# Nanobody mutations against L-2-amino-thiazoline-4-carboxylic acid hydrolase

Target, the hydrolase from a Cytophagales bacterium: MKRLLNQEAIITLPLKFIAEFGRHPRLSVFTAWATRLTARLVYRLVRPQPAHTPQQLAEAWIQMMPARGLGFFTTPEITEKTAYAEIHVHCPLRDTGNVEACYRLMNYDRQLMDKTGGQLVVLESQANSGKPYCRLALRAKGEDISDLVPAHWHTSATV

Starting nanobody, numbered sequentially: QVQLVESGGGLVQAGGSLRLSCAASGFTGGISNAHWYRQAPGKEREWVAAIFSSGGTTHYADSVKGRFTISRDNAKNTVYLQMNSLKPEDTAVYYCNVLLRIGSSIYREYWGQGTQVTVSA

Here is the predicted structure of the unmutated complex.
Amino acid sequence: MKRLLNQEAIITLPLKFIAEFGRHPRLSVFTAWATRLTARLVYRLVRPQPAHTPQQLAEAWIQMMPARGLGFFTTPEITEKTAYAEIHVHCPLRDTGNVEACYRLMNYDRQLMDKTGGQLVVLESQANSGKPYCRLALRAKGEDISDLVPAHWHTSATV
Amino acid sequence: QVQLVESGGGLVQAGGSLRLSCAASGFTGGISNAHWYRQAPGKEREWVAAIFSSGGTTHYADSVKGRFTISRDNAKNTVYLQMNSLKPEDTAVYYCNVLLRIGSSIYREYWGQGTQVTVSA
């Protein structure tokens, strides 16, 4: 394990426990509070620069991802308005259909982007897309997102 | 037509060193973030190292930390992986993955074709 893992262990352990609660809609208030608190801590520890462009948002997002397993967090494309990011960590929600749990847990990443100067939409979730990764869109705060379709709006895919 | 060419692989004895290169061409911008991955036969691809554009920050997998160094030369649009104290378990095909600026505000991820590294006991 990396020597810097002390910082990541402080963050990663709470997220593992939060993920177990995120499966349960009755705990949605706790999940929202816990993800917000964890995001505040990580943001203060990483201290990324404020971001105003998609490229800056992608860089800030990557910097706030756990250094352990960092290769599972990629930014495959950046356009004038949007940085696309992907999470390739095997998700416990993969193929469960529980995209609402994914939405609740991703409040962590949404809070990180909000603090940085952006907004985040999950476009594809491992829970219901049939893909081994999640796909995200990052945009500057205040940009129009009406063209983005969040994953949790999708019904379960038929096989 | 973006091209990404990996080189520097080969056969080396345990304890030896190799330097991998990943040279990008066919675009007008620069390299942003870059990673090295490796895949041993019959195993899933694993992440090895990353270098980020902001501040040149580097990160390493625990299995290679202290032995491998990722670096880049922005003038040559090239990313390097210096591999020292090589072990038989480092045997794999090594892939570079780079985020390239291909337009004024457009970036796209590219993968290299892979270069074989073989470490004999």

All structures here came from a model, and binding effects were predicted from those interfaces, not measured.

## Round 1

With Phe52Trp in CDR2 and Arg108Phe in CDR3, the nanobody came out behind the starting reference in the prediction. The mutations enlarged one aromatic ring and replaced a positive charge with another ring. Neither design docked convincingly, so contacts could not explain the difference.

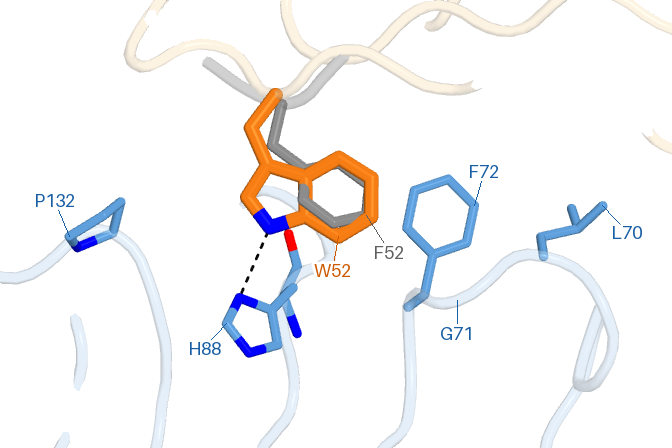
Phe52Trp near target Leu70, Gly71 and Phe72, with the old binder overlaid on the new pose (old side chain gray, new orange, target blue). These views use one predicted model apiece and draw its polar contacts as dashes; the text follows the consensus of the predictions, so the two can differ.

## Round 2

Arg101Asn in CDR3 gave a poorer predicted binder. A short, neutral amide replaced a long cation, but the binding mode remained uncertain, and the starting reference stayed.

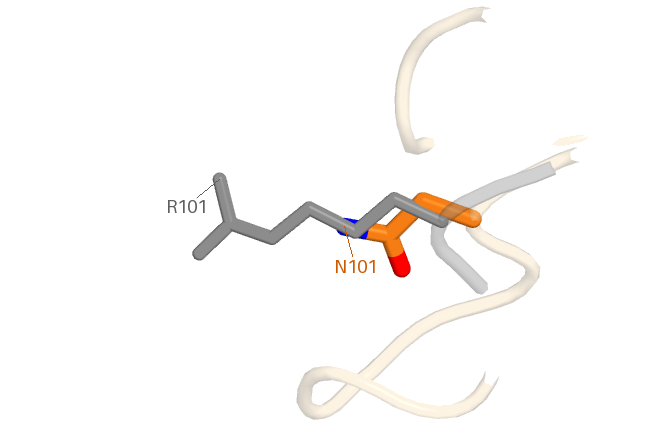
Arg101Asn, with no target residue close enough to draw.

## Round 3

Arg101Gln and Ser105Gly strengthened the modelled interaction and became part of the reference. A credible pose emerged, with binder Gly105 brushing target Ile78, Thr79 and Glu80, while Gln101 made no consistent contact. Glycine's flexibility may have helped CDR3 settle against that loop, though neither mutation was tested alone.

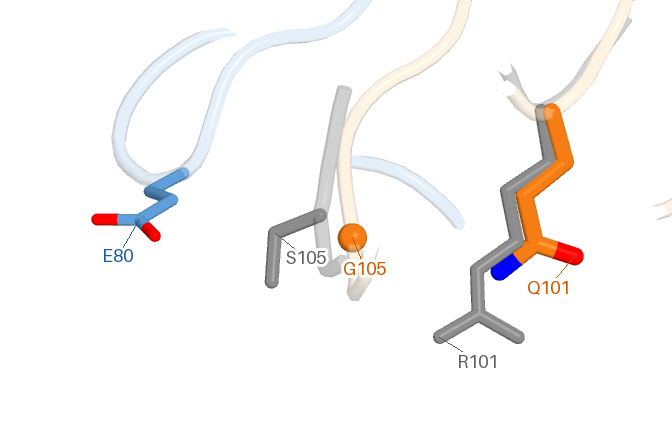
Ser105Gly and Arg101Gln, with target Glu80.

## Round 4

Ile106Met with Tyr107Ile was predicted to be very damaging, and the pose became unreliable. Binder Ile106 had only grazed the target, whereas Tyr107 had packed against target Gln55 and Ile78 and formed a backbone hydrogen bond with Ile78. The lost ring was therefore the likelier cause.

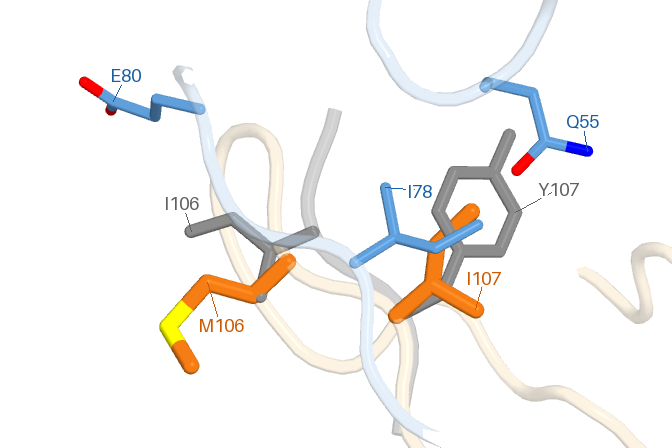
Tyr107Ile and Ile106Met near target Gln55, Ile78 and Glu80.

## Round 5

Ser54Leu and Ile106Arg came out ahead in the prediction and were carried forward. In CDR2, Ser54 had skimmed target Gln63; the larger leucine packed against the helix at target Glu59. Binder Arg106 lay lightly against target Ile78, Thr79 and Glu80. Added packing or a positive charge near that glutamate could have helped, although no salt bridge appeared there.

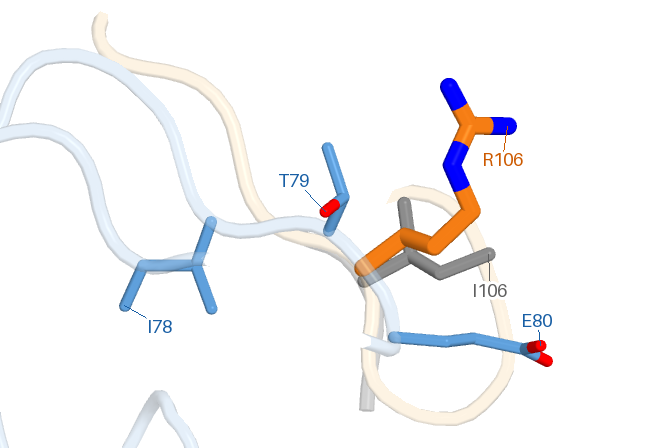
Ile106Arg beside target Ile78, Thr79 and Glu80.

## Round 6

Leu99Phe plus Arg106Asn made binding much less likely, by the model. Leu99 in CDR3 had sat lightly against target Thr75, Pro76 and Ile78, and the variant had no dependable pose. The ring may have crowded this loop, but the lost charge could also have mattered.

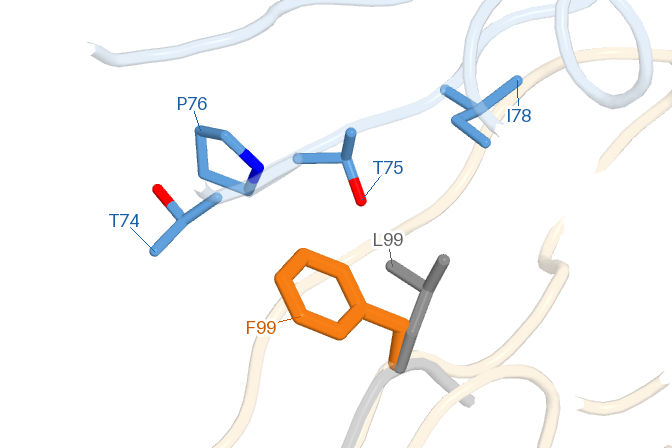
Leu99Phe overlaid on the earlier pose, near target Thr75, Pro76 and Ile78.

## Round 7

The modelled interaction got weaker with Leu54Pro and Arg106Thr. Proline still packed on target Glu59, and threonine kept arginine's glancing contacts, so the contacts offered little explanation. Proline's rigid backbone or the missing positive charge might have been responsible.

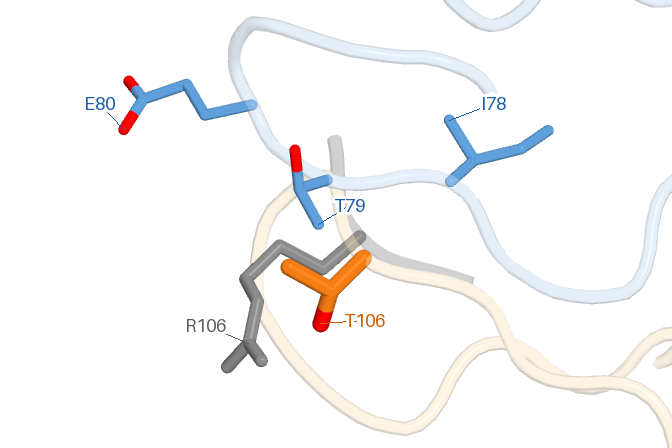
Arg106Thr beside target Ile78, Thr79 and Glu80.

## Round 8

Tyr107Ile alone produced a far poorer predicted binder, without a reliable pose. In the reference, the tyrosine hydrogen-bonded to target Gln55, besides its packing and its backbone bond to target Ile78. Isoleucine has neither the flat ring nor the hydroxyl, and this substitution could account for round 4.

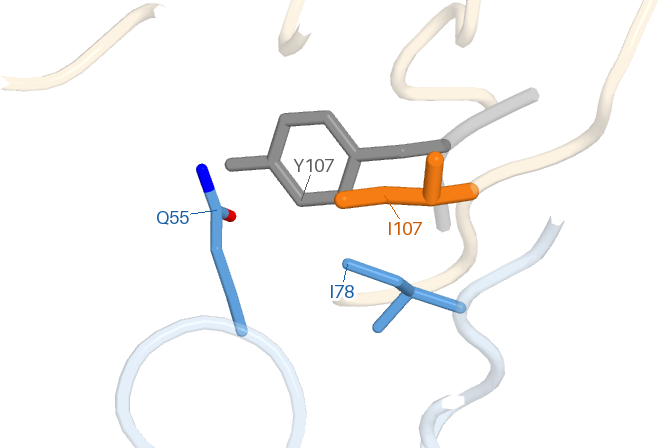
Tyr107Ile near target Gln55 and Ile78.

## Round 9

Leu99Ile and Glu109Trp fell far behind in the prediction, and the docking became uncertain. Glu109 in CDR3 had packed on target Pro76 and hydrogen-bonded to it, backbone to backbone. Either tryptophan's bulk or isoleucine's branching near the main chain might have disturbed the fit along this loop.

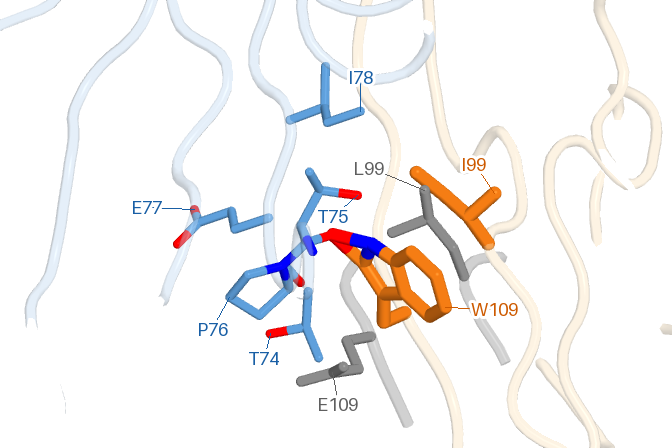
Glu109Trp and Leu99Ile beside the target loop from Thr74 to Ile78.

## Round 10

Ala50Ser in CDR2, paired with Leu99Phe, greatly weakened the modelled interaction. The pose shifted: binder residue 50 went from grazing target Leu70 to grazing His88, and Phe99 packed on target Leu70, Gly71 and Thr74. Binder Tyr37 lost its packing and hydrogen bond with target Gly71, and Tyr107 its bond to target Gln55. The new packing apparently could not replace these anchors.

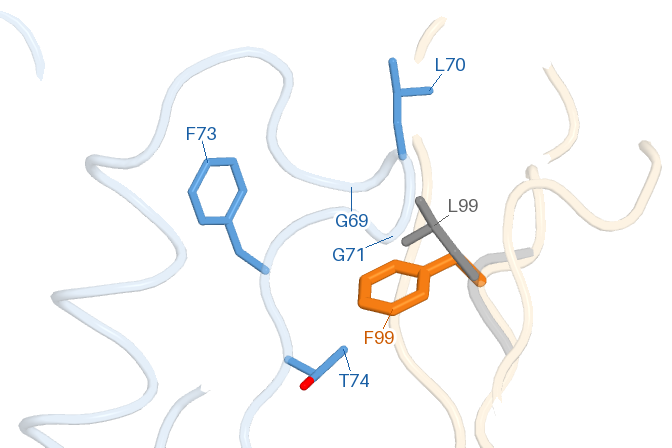
Leu99Phe near target Leu70, Gly71 and Thr74, with the old binder overlaid on the new pose.

## Round 11

By the model, Leu99Phe with Arg108Thr was much less likely to bind. Binder Arg108 had lightly touched target Pro76 and Glu77, where a positive charge should suit the acid. No convincing pose survived. Phenylalanine at 99 recurred in these large losses, casting suspicion on it without isolating it.

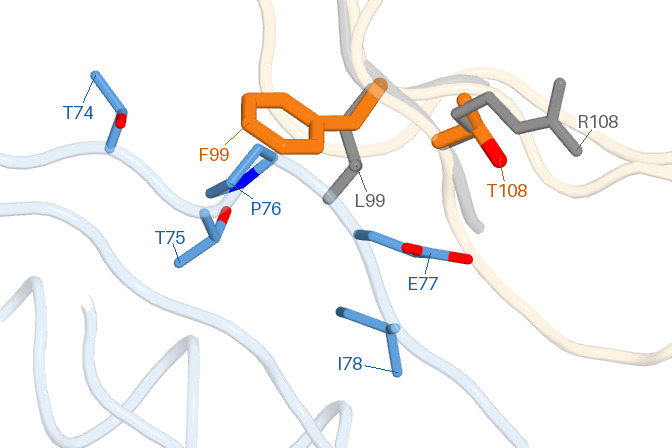
Leu99Phe and Arg108Thr overlaid on the earlier pose, near target Thr75, Pro76 and Glu77.

## Round 12

The reversions Leu54Ser and Gly105Ser came out behind the round 5 reference in the prediction. Binder residue 54 traded packing on target Glu59 for a faint contact with Gln63, while Ser105 packed on target Glu80. That added contact evidently did not offset losing leucine's packing, glycine's flexibility, or both.

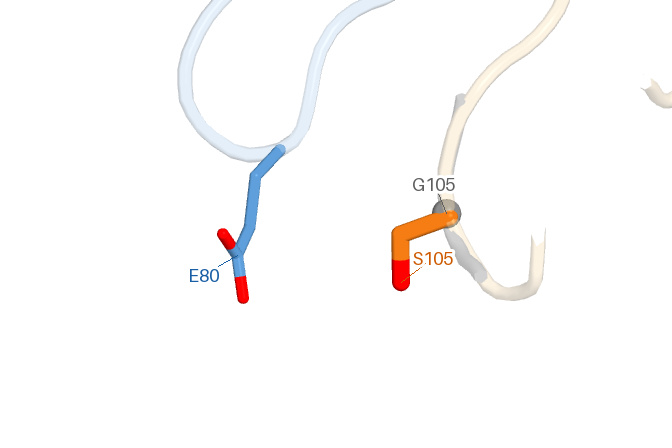
Gly105Ser beside target Glu80.

## Round 13

Ala50Ile was predicted to be highly advantageous and joined the reference. Alanine had just reached target Leu70; isoleucine lightly touched both Leu70 and Ile62. Binder His59 gained packing on target Ala67, and Leu99 on target Thr75, although Tyr107 lost its hydrogen bond to target Gln55. The larger hydrophobic side chain probably filled a gap and seated its neighbours better.

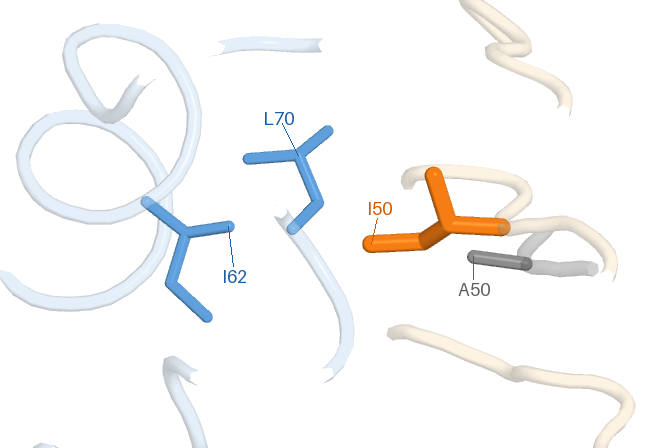
Ala50Ile near target Ile62 and Leu70.

## Round 14

Glu109Trp by itself made the modelled interaction far weaker. The glutamate had held its packing and backbone bond with target Pro76, but the variant could not be placed reliably. Tryptophan can make the same backbone bond, so its bulk or the lost charge was presumably at fault, perhaps in round 9 too.

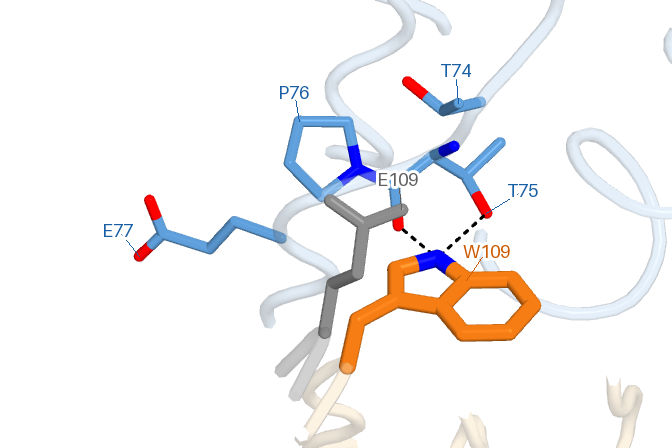
Glu109Trp near target Thr75, Pro76 and Glu77.

## Round 15

Phe52His and Tyr107Gly yielded a much poorer predicted binder. Phenylalanine had packed on target Glu59, Ile62, Gln63 and Leu70; the smaller, more polar histidine kept only Ile62 and Gln63. Glycine retained the backbone bond to target Ile78 but lost tyrosine's packing.

Binder Ser32 and Ser53 gained hydrogen bonds to target Glu59, while the backbones of binder Ser53 and Leu54 lost theirs, and Leu99 stopped packing on target Thr75. The new polar contacts seemed a poor exchange for the aromatic packing.

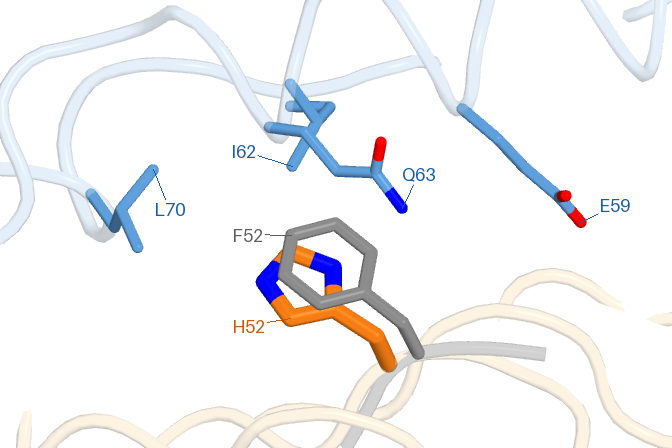
Phe52His near target Glu59, Ile62, Gln63 and Leu70.

## Round 16

Leu99Tyr and Ser104Thr proved very damaging in the prediction. Tyrosine kept leucine's packing on target Thr75 and added a hydrogen bond to its backbone, while binder Thr104, like serine, only grazed target Glu80. Binder Gly105 gained a backbone bond to that glutamate, but Phe52 lost its packing on target Leu70. A ring at 99 may have pried that hydrophobic contact apart, though the contacts only partly explained so large a loss.

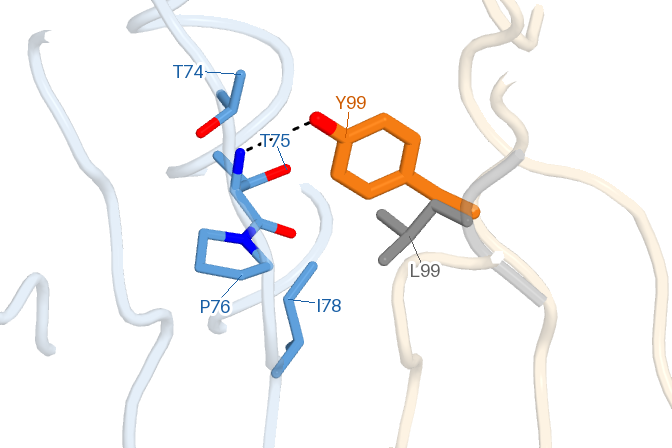
Leu99Tyr near target Thr74, Thr75, Pro76 and Ile78.

## What the predictions favor

The best design came from round 13 and carried Ala50Ile, Ser54Leu, Arg101Gln, Ser105Gly and Ile106Arg. It was a far better predicted binder than the start, with a confidently modelled interface.

Its sequence: QVQLVESGGGLVQAGGSLRLSCAASGFTGGISNAHWYRQAPGKEREWVAIIFSLGGTTHYADSVKGRFTISRDNAKNTVYLQMNSLKPEDTAVYYCNVLLQIGSGRYREYWGQGTQVTVSA

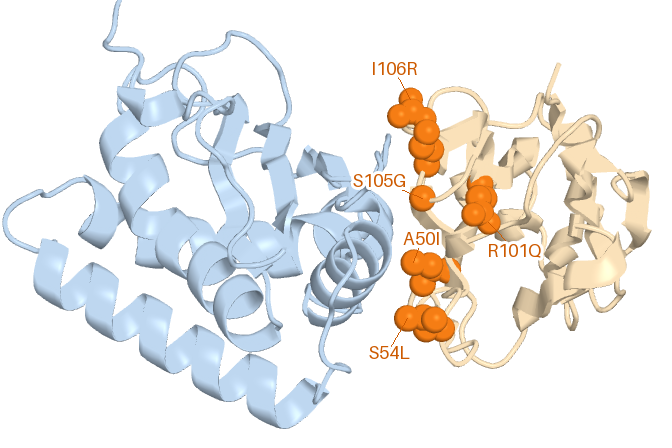
The final complex, with the target pale blue, the binder pale orange and mutated side chains as orange spheres.

On the target's helices, the predictions favored hydrophobic side chains: binder Ile50 and Phe52 against target Ile62 and Leu70, and Leu54 against target Glu59. Framework Tyr37 and Trp47 packed on target Gly71, and binder His59 on target Ala67 and Leu70.

Along the target loop, they favored Leu99 against target Thr75, Tyr107's ring against target Gln55 and Ile78, and backbone pairing of binder Tyr107 and Glu109 with target Ile78 and Pro76. Salt bridges joined binder Arg108 to target Glu77 and binder Asp62 to target Arg68. Gln101, Gly105 and Arg106 were worth keeping, though their separate effects remained unknown.

The clearest things to avoid were isoleucine at binder position 107 and tryptophan at 109. Aromatics at 99 and histidine at 52 also looked unfavorable, but were only tried alongside other mutations. Overall, the predictions favored snug hydrophobic packing and an undisturbed CDR3 backbone pairing over extra hydrogen bonds gained at the expense of packing.